# Design review of a minibinder against a bacterial Tsr3 domain protein

The starting design is a 65-residue minibinder with two helices and two strands, and modelling finds no settled way for it to sit on its target. That target is a bacterial 16S/18S rRNA aminocarboxypropyltransferase Tsr3 C-terminal domain-containing protein, or possibly one domain of it.

Target sequence: MSSILATIVRHPDENLAKCTLEPLHLHKELSFFQFSASLKIEATDAIVLSVDAPLISEADAGRPLILLDGNWKHVPKLKSCLTGTPIYRSLPSVPTAYPRRNDEGLDPAEGLASVEALYLALKLLGHDDPSLLSHYYWREQFLKSVALFKI

Starting design: QQYYFDEESFELFTKFLAKRGLELIVAINGKGVESIEAELKEFLEKYPDAKFDSKNNPFPVRKIQ

Structure prediction before any mutation:
């Protein structure tokens, strides 16, 4: 399949050395853009991930994905590149396999790594491709969680 | 398909289009795609060192501002 399945918009201040999507930079079914004030994406009928939205459902199958890849402070700015009427959806709660710690008495960060979110979203949209995780060190642990949660 | 710009060339191209009253919009669903071949040819004549691969680029929807 040679169509674009997901478009990734990355905030310019993100640390590329820590970016779990960087090994996919040249993937033929993915399109990468760095955010800028000049970037505009026609997002009508595309799925955009948001924590406060309905879960991805069967009716969403086959729709393209737009992944806004940045820290939580930057997500509102990243959304400004979207035109039209995107469809906001959330992912089911699957534990991340990415190791994180919070030493100040706060709970560990519970969010998925970018590559985990990409894989899971595409799987739910009808494109179950574990090879997206082939360069992800924690892929085995994450795929076990996906199976345990019956996703 | 996927655009193969470096970041600097992408910004330069979008500014080039803006000076001509055009807005570059990435089309992910293929709707309303218009050809920008003439604009791209002119751009590359002015900026021959720009890094752009046209072989797999979808043509974005273009609006006149």

All structures and binding effects described here are computed, not measured. Each trial mutates the parent, meaning the best design so far. Target residues are marked as such, and all others belong to the binder.

Trial 1. Following T14K, K19E and E45K, predicted binding to the target is reduced. The first helix gains a lysine at position 14, and each helix has one charge reversed. Neither design docks reliably, so the loss cannot be traced to a contact, and the mutations are dropped.

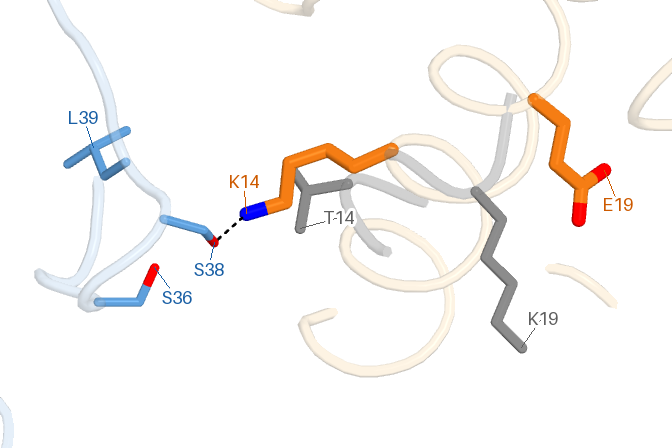
T14K and K19E near target S36, S38 and L39, with old side chains in gray, new ones in orange and target residues in blue. Throughout, dashed lines are the polar contacts of just the one model drawn; the text goes by what most predictions agree on, which may be fewer bonds.

Trial 2. Checked in silico, L24E looks like a downgrade. A hydrophobic side chain in the first strand becomes an acid, which might disturb the binder's own packing. There is no dependable interface to inspect before or after, and leucine stays.

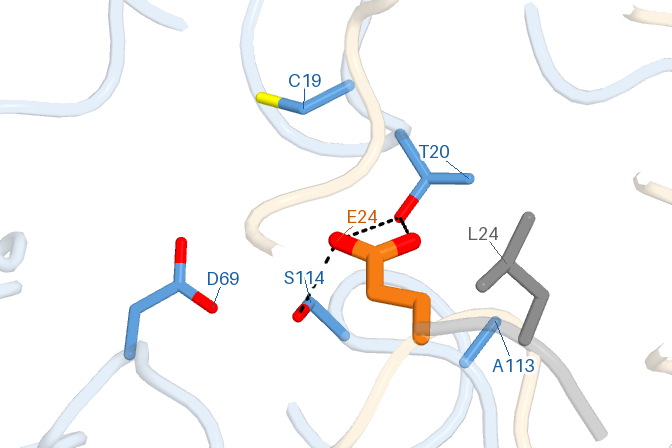
L24E, with the old binder laid onto the new pose, near target C19, T20, D69, A113 and S114.

Trial 3. The sequence containing Y3M, E11R and N29T is predicted to bind more loosely than the parent. Two loop residues change, and position 11 in the first helix turns from negative to positive. The binder's placement remains uncertain, so contacts offer no explanation.

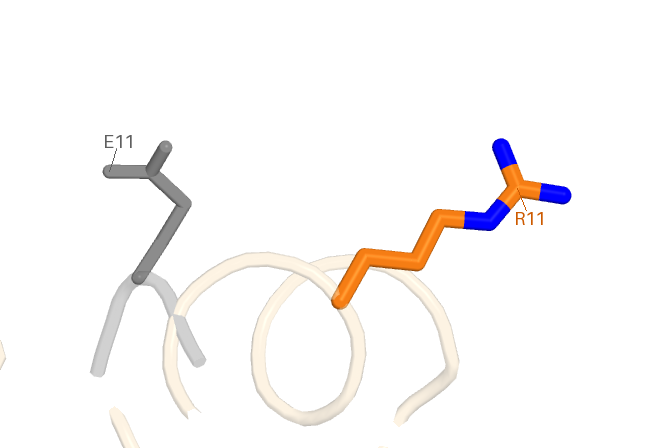
E11R, with the old binder laid onto the new pose and no target residue close enough to draw.

Trial 4. The variant with E7F, F10L and I28E behaves as a compromised binder in the model. The first helix gains an aromatic ring at position 7 and loses one at 10, while a hydrophobic loop residue becomes charged. No clear binding mode emerges, and the starting design remains the parent.

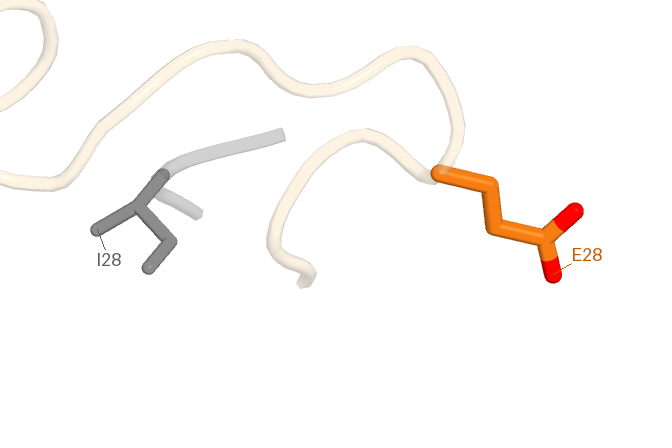
I28E, with the old binder overlaid on the new pose and no target residue within drawing range.

Trial 5. The F5Y, I25V and P60F mutant is expected to bind far more avidly than the parent. The binder now takes a definite position. In the first strand, V25 rests against target K40, I41 and E42, while Y5, in a loop, hydrogen-bonds to the backbone of target Q34. F60, in the second strand, has no lasting target contact. The smaller valine may let the strand lie closer, and tyrosine adds a hydroxyl that phenylalanine lacks, but no single mutation can be credited. All three carry forward.

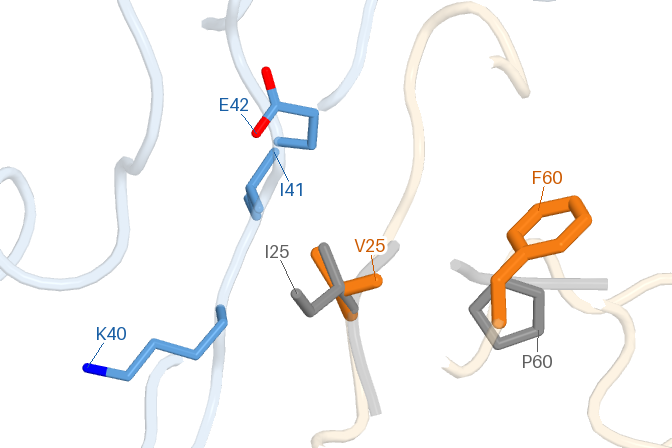
I25V and P60F, shown with target K40, I41 and E42.

Trial 6. Following E7Q and T14N, computed binding is enhanced. Both lie in the first helix. E7 has no regular partner, whereas the neutral amide of Q7 hydrogen-bonds to target S36. T14 packs against target S38, which N14 only grazes. Elsewhere, Q2 gains hydrogen bonds to the backbone of target H27 and L30, and R62 settles against target T83. The added contacts plausibly outweigh the lost packing, and the pair enters the parent together.

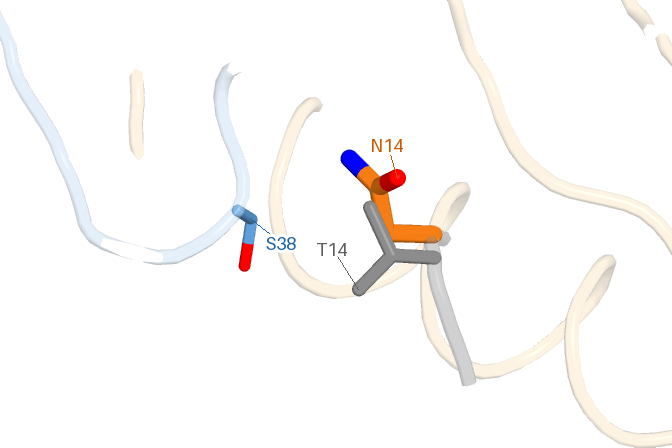
T14N beside target S38.

Trial 7. In silico, the combination of F10M, E11T and I28V looks like a downgrade. The F10 ring lies against target S38 and L39, but methionine only brushes the serine. T11 loses the glutamate's hydrogen bonds to target S36 and S38, and the Q7 bond goes too. In the parent, I28 packs against target T7, I41, P64 and I66 and shares a backbone hydrogen bond with target E42. The shorter V28 keeps only target P64 and I66. A new contact between V33 and target E42 apparently cannot offset these losses, and the set is rejected.

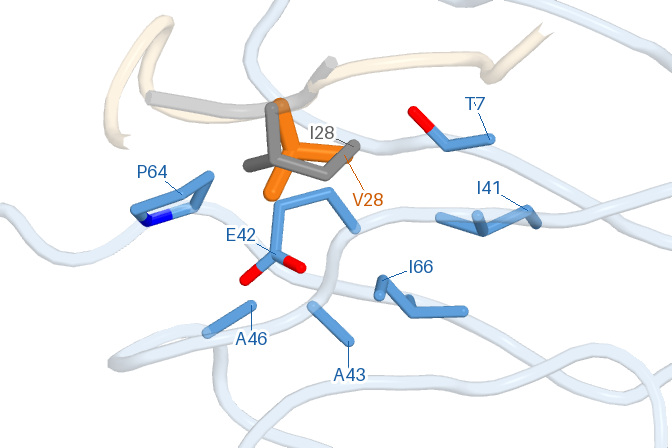
I28V among target T7, I41, E42, P64 and I66.

Trial 8. The sequence containing Q2L, Y5V and I28L binds more loosely in the prediction. L2 trades hydrogen bonds to the target backbone for packing against target L16, and V5 loses the tyrosine's light touch on target F33. L28 retains only target P64 and I66, as valine does, which suggests that shape matters here as well as size. Y3 shifts from target S31 to target R10 and F32, N57 meets target F33, and N29 loses its hydrogen bond to the backbone of target T44. With so much rearranged, no one cause stands out, and the parent is kept.

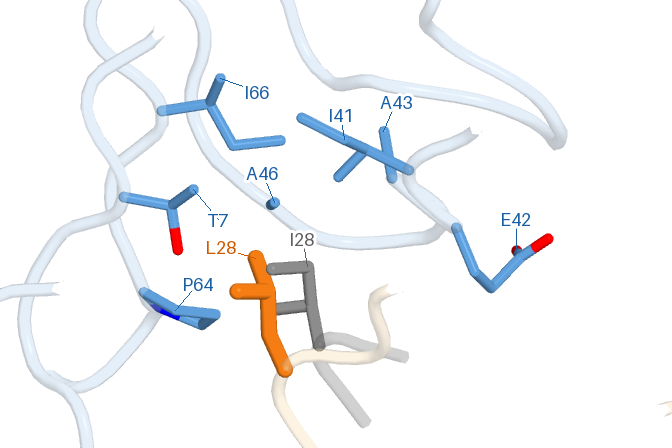
I28L with target T7, I41, E42, P64 and I66 around it.

Trial 9. Variant E11S is modelled as a compromised binder. Serine can form hydrogen bonds but is probably too short to reach target S36 and S38, and both contacts disappear. Q7 also lets go of target S36, and Q2 of target H27 and L30. Because the mutation stands alone, it makes a direct case for keeping E11, which may steady the neighbouring contacts.

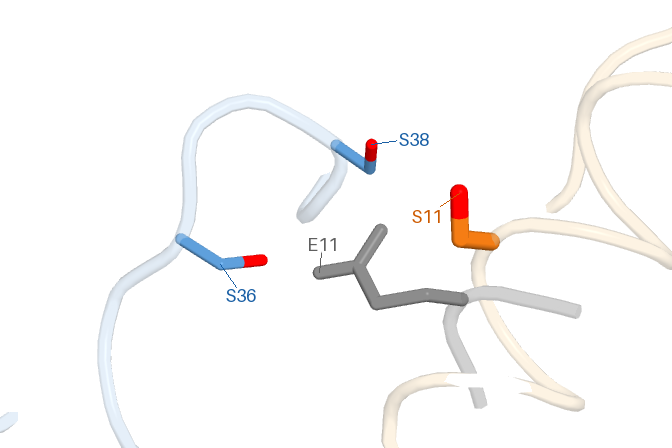
E11S opposite target S36 and S38.

Trial 10. The Q2N, N14S and I28P mutant is expected to bind about as well as the parent. The shorter N2 gives up the bonds to target H27 and L30 and just skims target F32, while S14 touches target S38 as lightly as N14 does. P28 holds target I41, P64 and I66 but loses target T7 and the backbone bond to target E42. N29 gains packing against target P64, while Y3 loses its bond to target S31 and R62 its packing against target T83. Gains and losses may cancel, and the parent is unchanged.

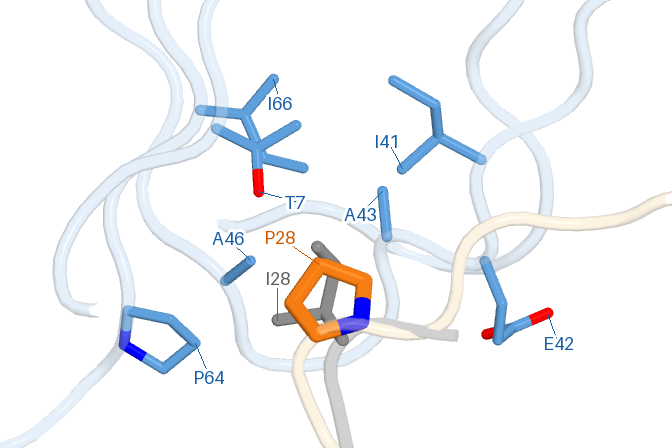
I28P in the triple mutant, near target T7, I41, E42, P64 and I66.

Trial 11. Following I28P alone, predicted binding is enhanced. Proline again sits against target I41, P64 and I66, and N29 again meets target P64. The gain comes despite losing target T7, the backbone bond to target E42 and the hydrogen bonds of Q2. Proline has no backbone NH to donate, but its ring may stiffen the loop in a shape that suits this hydrophobic patch. By comparison, Q2N and N14S, singly or together, appear to cancel that benefit in trial 10. P28 joins the parent.

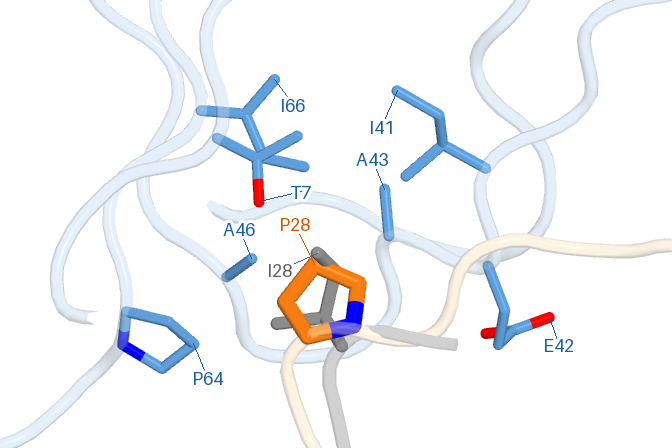
I28P as a single mutation, near target T7, I41, E42, P64 and I66.

Trial 12. Checked in silico, Q2P with I36F looks like a step down. Q2 has no steady partner in this parent, and P2 adds packing against target S31. Position 36, in the second helix, makes no consistent target contact with either side chain. The contacts do not explain the loss, though the bulkier phenylalanine might strain the binder's fold. Neither mutation is kept.

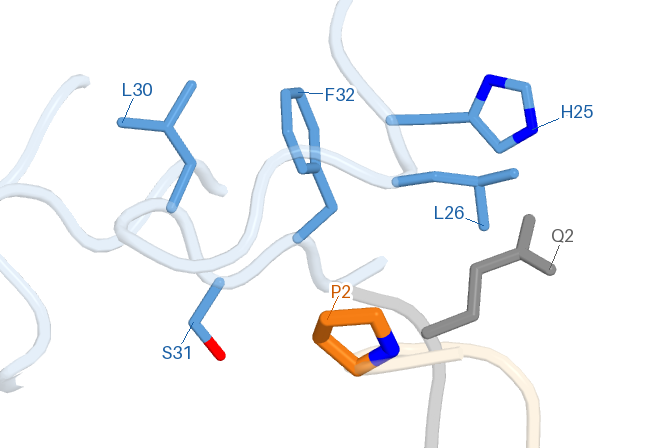
Q2P near target H25, L26, L30, S31 and F32.

Trial 13. The sequence containing Q2H, P28V and F60Y is computed to bind more loosely. Positions 2 and 60 have no stable hold on the target before or after. V28 restores the backbone hydrogen bond with target E42 and keeps target P64 and I66, but loses target I41. That packing, or proline's rigidity, may be worth more than the bond, although the other mutations could contribute. The parent stands.

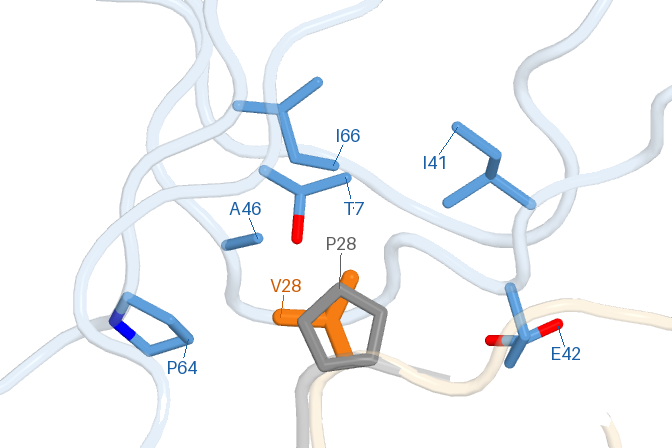
P28V beside target T7, I41, E42, P64 and I66.

Trial 14. The variant with Q2P, A38E and K63P behaves in the model as roughly equivalent to the parent. P2 now leans on target H25, Y3 packs against target Q34, and Y4 hydrogen-bonds to target S31. Positions 38 and 63, in the second helix and second strand, remain unengaged. As in trial 12, extra contact near the N-terminus comes with no net gain, and the mutations are not adopted.

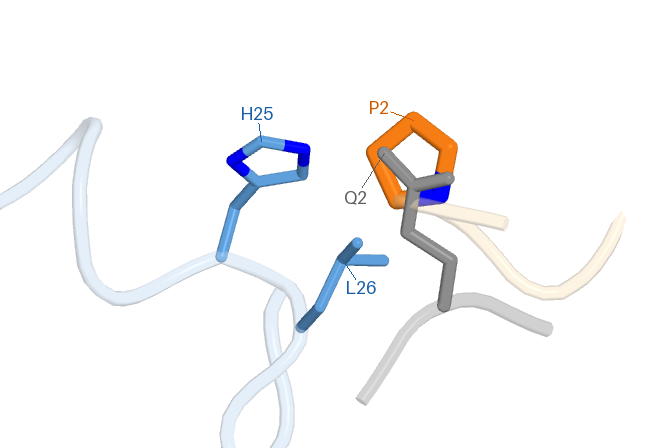
Q2P next to target H25 and L26.

Trial 15. The G32S and E45K mutant is expected to bind much as the parent does. A loop glycine gains a small polar side chain, and a charge reverses in the second helix. Neither site engages the target consistently in either design, which fits the neutral result. The parent is retained.

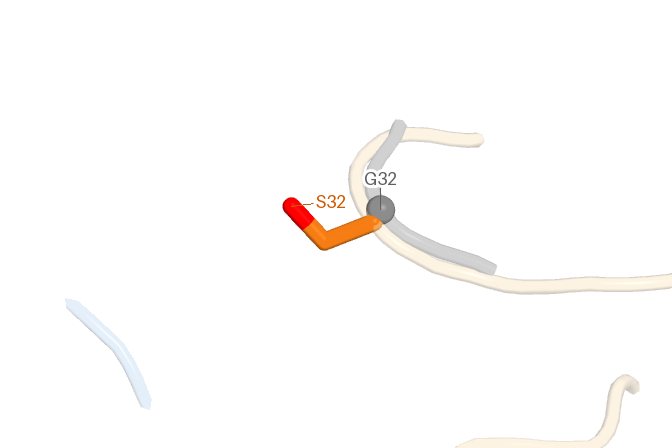
G32S, with no target residue near enough to show.

Trial 16. Following V26T and P28E, predicted binding is sharply reduced. The binder no longer docks reliably. In the parent, V26 in the first strand packs against target F33 and I41 and forms backbone hydrogen bonds with target K40 and E42, while P28 covers target I41, P64 and I66. Threonine swaps one of valine's methyl groups for a hydroxyl, and glutamate brings a charge. Burying either against this nonpolar surface is likely to be costly, but their shares cannot be separated. Both are rejected.

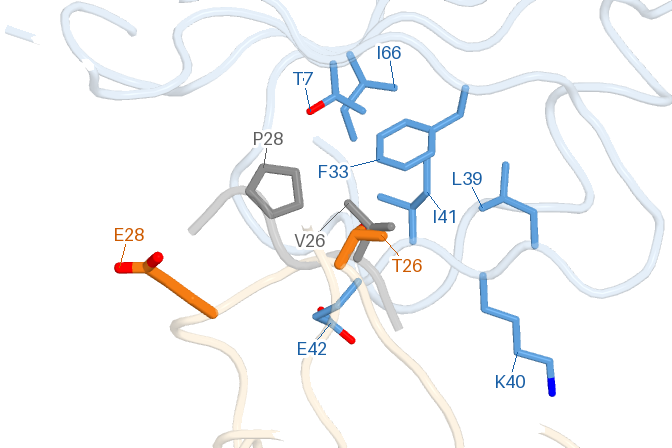
V26T and P28E, with the variant laid onto the parent's pose, near target F33, K40, I41, E42 and I66.

The best design overall comes from trial 11. It carries F5Y, E7Q, T14N, I25V, I28P and P60F, has a confidently modelled interface, and is predicted to bind far better than the starting design.

Final design: QQYYYDQESFELFNKFLAKRGLELVVAPNGKGVESIEAELKEFLEKYPDAKFDSKNNPFFVRKIQ

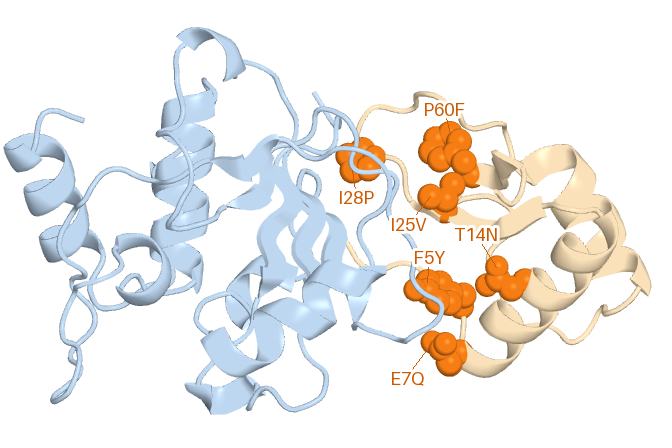
The whole final complex, with the target in pale blue, the binder in pale orange and side chains that differ from the start as orange spheres.

The predictions favor a binder that lays a strand along the target loop from K40 to E42, pairing backbone to backbone through position 26. Compact hydrophobic side chains suit this stretch: valine at 25 and 26, then proline at 28 against target I41, P64 and I66. N29 bonds to the backbone of target T44, while P58 and F59 add nonpolar packing against target F33. Complementary charges flank this core, with salt bridges from E23 to target K40 and from R62 to target E42, though no trial tests them. On the first helix, the models favor long polar side chains at 7 and 11, with glutamine reaching target S36 and glutamate reaching target S38, alongside the aromatic F10.

Single mutations support P28 and E11 most directly and argue against an acid at 24, at least in the starting design. Combined mutations suggest avoiding valine or leucine at 28, both of which miss target I41, and above all avoiding a polar residue at 26 together with a charge at 28. Extra contacts at position 2 and changes away from the interface show no predicted benefit of their own.